The starting design was a 92-residue helical minibinder directed at phosphoglycolate phosphatase from a Marinimicrobia bacterium. All structures and binding outcomes described here were computed rather than measured.

Target sequence: MSIQNIVWDWNGTIVNDAQVFVDTMNFLLASESLPLTHLQDYRQNFVFPVEQYWKHLGFSLNTKEFNKKNSLFIKQYQKNMFVPLLHPGIKKLIGLLNAEKIRQFVLSASENSLLQQSIKHYKLTSLFVDCFGVKNLNAKGKELLGKKLFKKHFLNNKKTLLIGDTEYDARVADALGCPVVLVSYGHINHNRLSKTNKTVVASVKELSDFIFSNQ

Starting binder: SDDDDVRYLQFLINFQAEFNGGDGDGDDEEQILSAIQVLLYALILIDSEAAMREFLNFLKEDGIPFDEVVKNFKDDPELKPLLKRLEKIEKQ

In silico complex, binder last:
């Protein structure tokens, strides 16, 4: 397969932000005198809806109490949205792909103006042809937005690789009819990602090797 | 600033879309209402008319009737004053 286009997920895939989620959760766990969690446990046990993950961690909250405390969690998380670094080597890889004239796009659940601000912060603006963010609470918004991205840029789905870090990204790729590679260094560990029966790579180096071995 | 308040609300909306809807159908009314409840509590904390206008615009764009939001949350004494402020802004 000759890859012409890459569609990147943002959080967890390009930005190394899982530790900020864990650190923010530990702030709240400590305030409730609950056992702290760590990144390995997070990657194994994070589930949707997020309320179920809080119950796993030992919170005993009804839905109203959860929603109230979750708004505080998100506020604390947002304060640190630019603290994460990029995954080591990812900027270099994106640069190499651009030099090979592979078109690169971002498809993210982040709102488009916030996504653009983040891309600018990490100094990646010139490396992406277009970046699409979601503006709704609908979980299928990323699939629909992906179809718009493919149509707008005339992407051949058989020559377009999606790269993400969650099981949801596998479903998005299926909906778009394109191949996908999942990275296990984001929000979901290798064991869980392997159950999708998609290609899983454990590092930016492995991702690079996979991409260039298929050119 | 008003821009920062709107930006924070947009961040909340996108965070919940990314993390709350990953495994579900996304049409689950209960999960949508739960996400709206998070936004309503955040609007109390932000205390910004600009953020309230952005929230109302978001409901309109996402096809969520404001009357349904009021119906579901009107009996919460913490949210009642906010809902009255939102009703006033919506009528402008």
């Amino acid at each position: 397969m000759s890859i012409q286009n890459i569609v990147w997920d943002w959080n967890g895939t390009i930005v190394n932000d899982a530790q900020v989620f864990v650190d923010t959760m530990n702030f709240l766990l400590a305030s409730e005198s609950l056992p702290l969690t760590h990144l390995q446990d997070y990657r194994q046990n994070f589930v949707f809806p997020v309320e179920q993950y809080w119950k796993h961690l030992g919170f005993s909250l009804n839905t109203k109490e959860f929603n109230k405390k979750n708004s505080l969690f998100i506020k604390q998380y947002q304060k640190n949205m630019f603290v994460p670094l990029l995954h080591p080597g990812i900027k270099k890889l994106i640069g190499l792909l651009n030099a090979e004239k592979i078109r690169q796009f971002v498809l993210s659940a982040s709102e488009n103006s916030l996504l653009q601000q983040s891309i600018k912060h990490y100094k990646l603006t010139s490396l992406f042809v277009d970046c699409f963010g979601v503006k709704n609470l609908n979980a299928k918004g990323k699939e629909l937005l992906g179809k718009k991205l493919f149509k707008k840029h005339f992407l051949n789905n058989k020559k377009t690789l999606l790269i993400g870090d969650t099981e949801y990204d596998a479903r998005v790729a299926d909906a778009l009819g394109c191949p996908v590679v999942l990275v296990s260094y984001g929000h979901i560990n290798h064991n869980r990602l392997s159950k999708t029966n998609k290609t899983v790579v454990a590092s930016v180096k492995e991702l690079s090797d996979f991409i260039f071995s298929n050119q | 600033s008003d821009d920062d308040d709107v930006r924070y609300l947009q961040f909340l909306i996108n965070f919940q879309a990314e993390f709350n809807g990953g495994d579900g159908d996304g049409d689950d009314e209960e999960q949508i209402l739960s996400a709206i409840q998070v936004l309503l509590y955040a609007l109390i904390l932000i205390d910004s008319e600009a953020a309230m206008r952005e929230f109302l615009n978001f409901l309109k764009e996402d096809g969520i009737p404001f009357d349904e939001v009021v119906k579901n949350f009107k009996d919460d004494p913490e949210l009642k004053p906010l809902l009255k402020r939102l009703e006033k802004i919506e009528k402008q």

The binder's first helix laid F11, L12 and F15 against a largely hydrophobic patch that included target F21, I74 and Y77. Its second helix ran alongside target K64 to S71, and its third reached the target loop at N136 and L137. Two acidic loop residues of the binder, D76 and E78, paired with target K64 and K68.

## Mutant 1: Q10L

Q10L was predicted to favor binding. The glutamine, in helix 1, had rested against target L114, whereas the leucine met target L137 in a shifted pose. Binder D5 gained a salt bridge to target K75, although F11 lost contact with target I74 and Y77. A nonpolar partner probably suited L137, but the benefit could also have come from the repositioning. This mutant became the parent sequence.

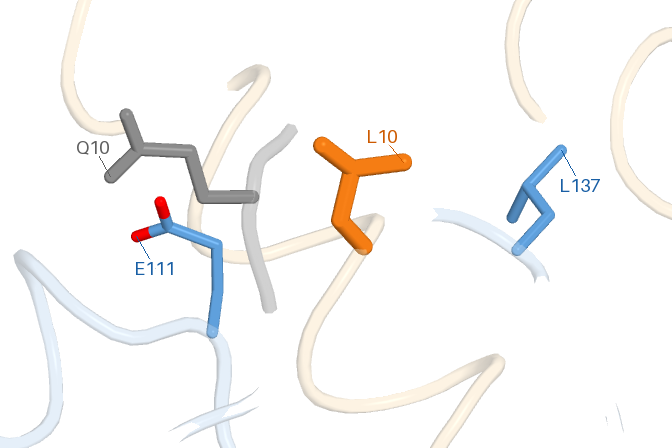
Q10L near target E111 and L137, with the old binder laid onto the new pose, the old side chain gray, the new one orange and target residues blue. Dashes in these pictures mark polar contacts in a single prediction; some don't hold up in repeat predictions, and the text doesn't count them.

## Mutant 2: F15L

Built from the parent sequence, the F15L mutant was the weaker predicted binder. The helix 1 phenylalanine had reached target N11, F21 and H187, while the leucine touched I74 and Y77 instead. The smaller side chain apparently could not fill the same space as the ring, and F15 was retained.

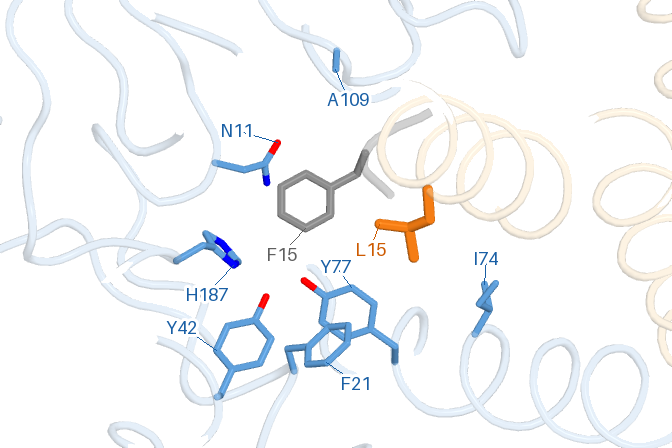
F15L among target residues including N11, F21, I74, Y77 and H187.

## Mutant 3: L10Y and I32A

Introduced together, L10Y and I32A were a setback for predicted binding. Both original side chains, in helices 1 and 2, had touched target L137. In the shifted pose, the tyrosine lay against target E111 and the alanine had no stable partner. Losing nonpolar cover on L137 may have been the cost, but the two effects could not be separated. Neither replacement was kept.

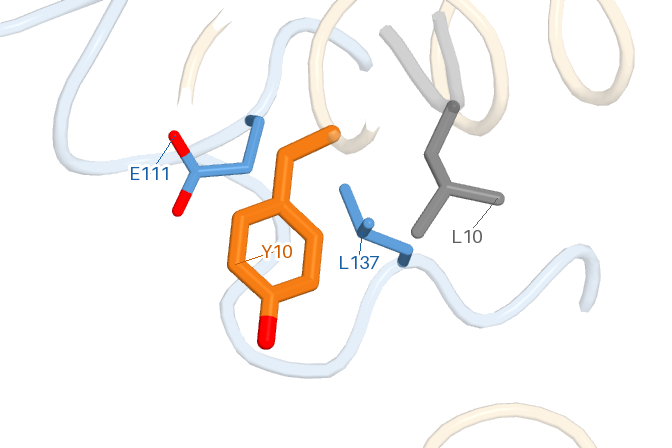
L10Y near target E111 and L137, with the old binder laid onto the new pose.

## Mutant 4: S1P

S1P had essentially no effect on predicted binding. The serine at the binder's amino terminus made no lasting contact, and the proline only grazed target Q78, as might be expected at the fringe of an interface. The parent sequence was unchanged.

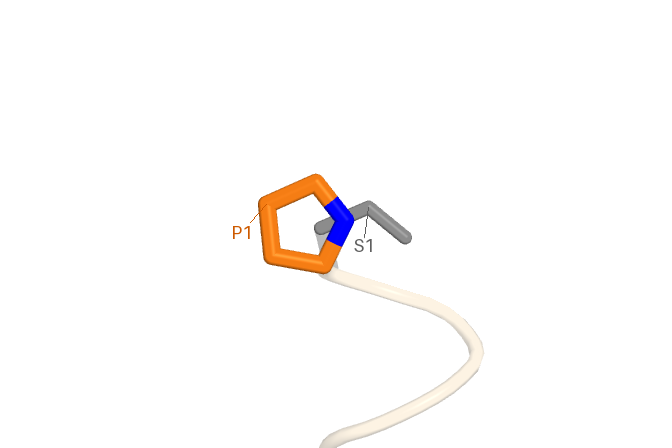
S1P, with no target residue close enough to be drawn.

## Mutant 5: E18R and Q37R

The mutant carrying E18R and Q37R was predicted to bind far more weakly than the parent sequence. In helix 1, E18 had formed a salt bridge with target K142, despite lying near the acidic D9 and D169. In helix 2, Q37 had hydrogen-bonded to target N67. The mutant could not be placed reliably, so its contacts were unknown. Either arginine might have been too bulky or been repelled by nearby target lysines, and both were discarded.

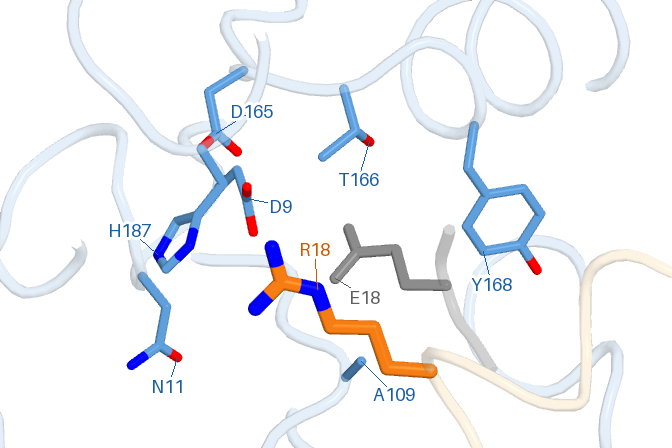
E18R near target D9, N11, A109 and Y168, with the mutant laid onto the earlier design's pose.

## Mutant 6: L45F

L45F was a setback for modelled binding. Leucine and phenylalanine at this helix 2 position both contacted target L72, but the pose moved and binder D5 lost its bonds to target K75 and Q78. The larger ring may have displaced the binder without finding a new partner. L45 stayed.

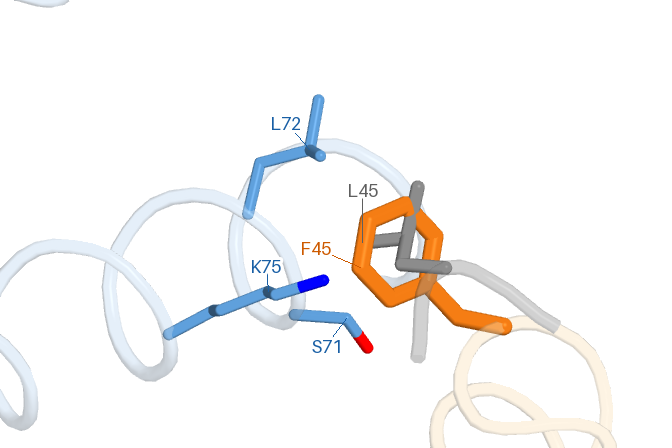
L45F beside target S71, L72 and K75.

## Mutant 7: E18L

On its own, E18L was computed to be unfavorable. The leucine kept the contact with target A109 but gave up Y168 and the salt bridge to K142, and the pose shifted. Relief from the neighboring target acids apparently did not compensate for removing a polar group from this polar site. The glutamate was retained.

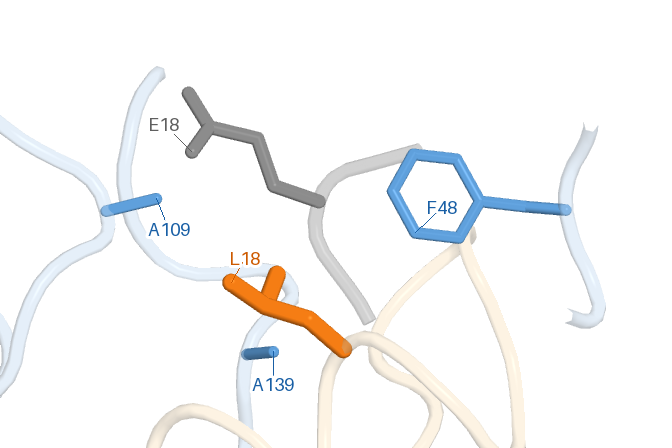
E18L near target F48, A109 and A139, with the old binder laid onto the new pose.

## Mutant 8: L12A

The L12A mutant was a far stronger predicted binder than the parent sequence. The leucine had pressed against target F21, I74 and Y77, whereas the alanine merely brushed I74. The binder settled into a new pose, in which R7 hydrogen-bonded to target Q117, Y8 met K75 and L10 met L114, while D5 lost its salt bridge. The leucine had perhaps propped helix 1 away from a better fit, a reminder that more contact at one position need not help the whole interface. This mutant became the parent sequence.

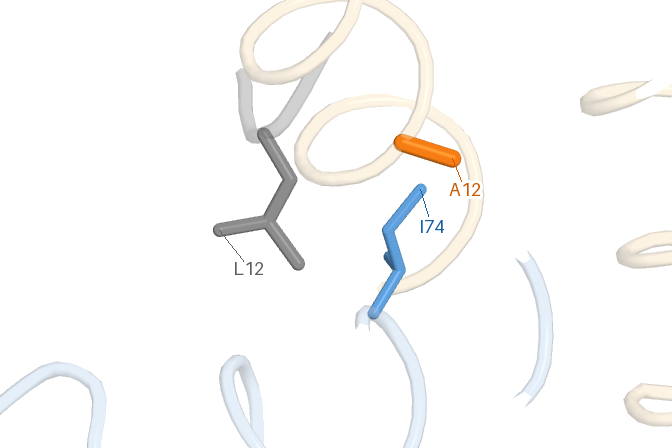
L12A beside target I74, with the old binder laid onto the new pose.

## Mutant 9: E18W and I36T

Together, E18W and I36T set predicted binding back. In the current pose, E18 hydrogen-bonded to target S110. The tryptophan instead lay against target F46, F48 and H187, and binder F19 lost its backbone hydrogen bond with target V50. Position 36, in helix 2, only skimmed target L137 with either side chain. The ring may have crowded F19, though a contribution from I36T could not be excluded. Both replacements were dropped.

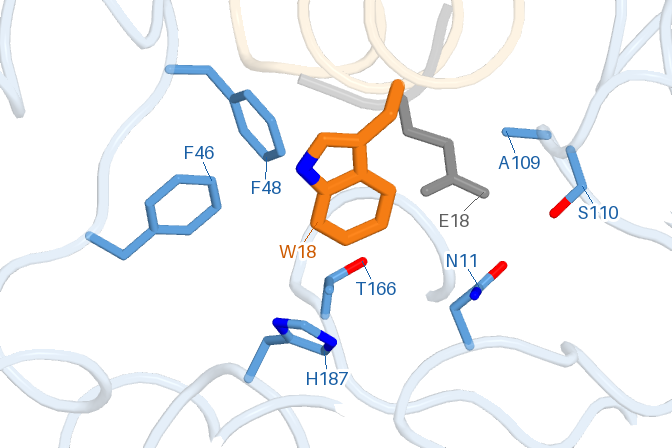
E18W among target residues including F46, F48, S110 and H187.

## Mutant 10: N14Y

N14Y left predicted binding about the same. The helix 1 asparagine had hydrogen-bonded to target S110 and the backbone of E111. The tyrosine bonded to target N11 and leaned on A109 and S110, seemingly an even exchange. It was not carried forward.

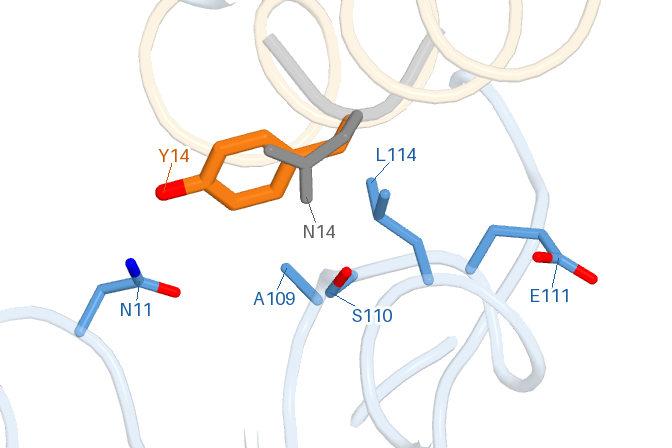
N14Y near target N11, A109, S110 and E111.

## Mutant 11: F11L and N14K

With F11L and N14K, the mutant was the stronger binder in the model. L11 preserved the ring's contacts with target Y77, Q78, M81 and L114 and added I74. K14 gave up the asparagine's hydrogen bonds and lay along target S110 and L114. Helix 1 may have nested more closely, since A12 also gained a firmer contact with target I74, but neither replacement could be credited alone. Both entered the parent sequence.

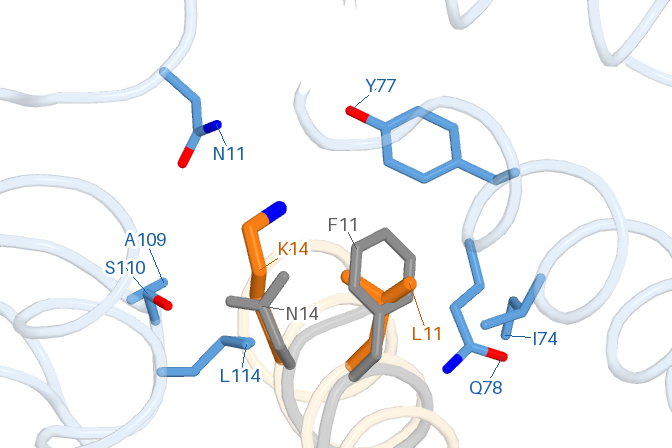
F11L and N14K among target residues including I74, Y77, Q78, S110 and L114.

## Mutant 12: F58Y

In helix 3, F58Y was a setback for predicted binding. Both rings lay against target K135, N136 and L137, and the tyrosine added hydrogen bonds to their backbone. Elsewhere, binder G21 and G22 lost their backbone bonds to target R171. That loss may have outweighed the gain, although the local contacts did not explain the result. F58 was kept.

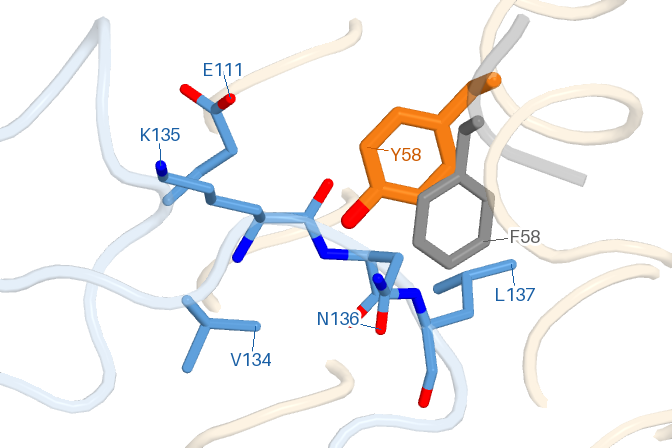
F58Y beside target K135, N136 and L137.

## Mutant 13: A17F and Y41D

The pair A17F and Y41D was predicted to be strongly unfavorable. A17, in helix 1, had lightly touched target A109, N136 and L137, while Y41, in helix 2, had rested against target K64 and K68. No dependable pose emerged. The phenylalanine may have lacked room, or the aspartate, despite its complementary charge, may have failed to replace the tyrosine's broad surface. Neither was adopted.

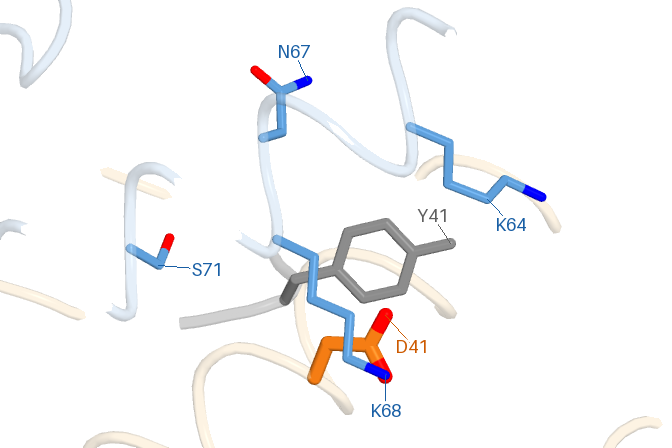
Y41D near target K64, N67, K68 and S71.

## Mutant 14: E78K

The E78K mutant was a much weaker predicted binder. The loop glutamate had formed a salt bridge with target K68, and after the charge reversal the complex could not be modelled with confidence. Repulsion from target K64 and K68 was the likely cause, and E78 remained.

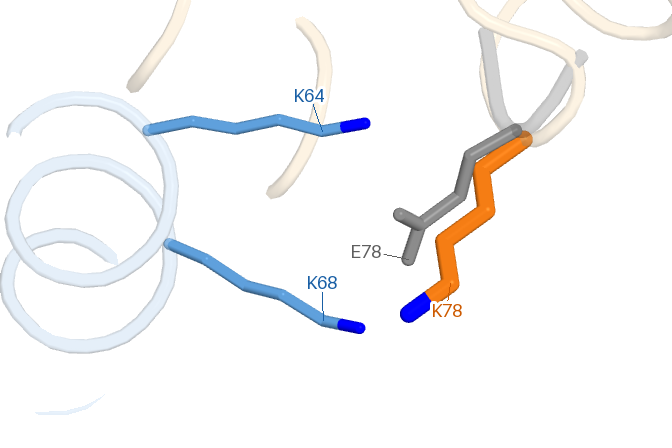
E78K near target K64 and K68, with the mutant laid onto the earlier design's pose.

## Mutant 15: Y8D and D62Q

Introduced together, Y8D and D62Q weakened predicted binding. In helix 1, Y8 had covered target I74 and K75 and hydrogen-bonded to the backbone of S71, whereas the aspartate engaged only Q78. In helix 3, the replacement at position 62 moved a hydrogen bond from the backbone of target L137 to that of K135. Loss of the aromatic surface was a plausible cause, but it was not tested alone. Both replacements were set aside.

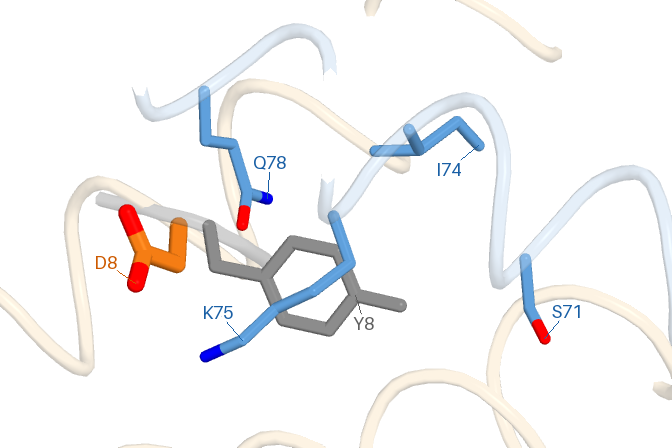
Y8D near target S71, I74, K75 and Q78.

## What the target favored

The best design was mutant 11, which carried Q10L, F11L, L12A and N14K. It had a confidently modelled interface and was predicted to bind far better than the starting design.

Final binder: SDDDDVRYLLLAIKFQAEFNGGDGDGDDEEQILSAIQVLLYALILIDSEAAMREFLNFLKEDGIPFDEVVKNFKDDPELKPLLKRLEKIEKQ

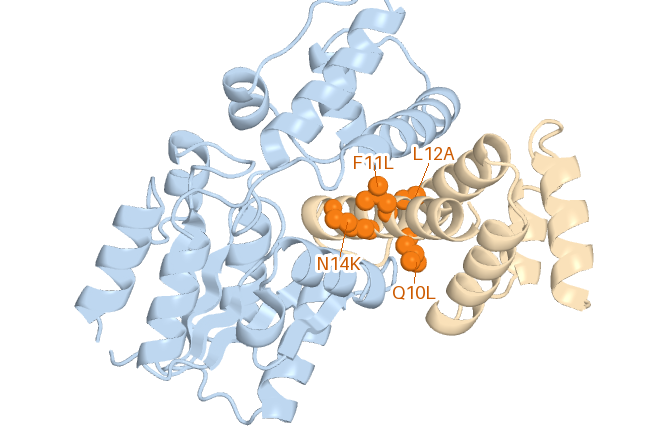
The final complex, with the target pale blue, the binder pale orange and the side chains that differ from the start shown as orange spheres.

The predictions favored a closely fitted first helix on the target's hydrophobic patch, with a small residue at binder position 12, an aromatic ring at 15 and leucine at 10. Leucine at 11 and lysine at 14 were favored as a pair. Glutamate was preferred at 18, and an acid at 78 suited the target's lysines. Leucine at 45 and phenylalanine at 58 fared better than their larger substitutes. Tyrosines at 8 and 41 also carried the modelled interface, though they were replaced only in double mutants.

The predictions argued against bulk at position 12, a leucine in place of the ring at 15, a hydrophobic residue at 18 and, especially, a positive charge facing target K64 and K68.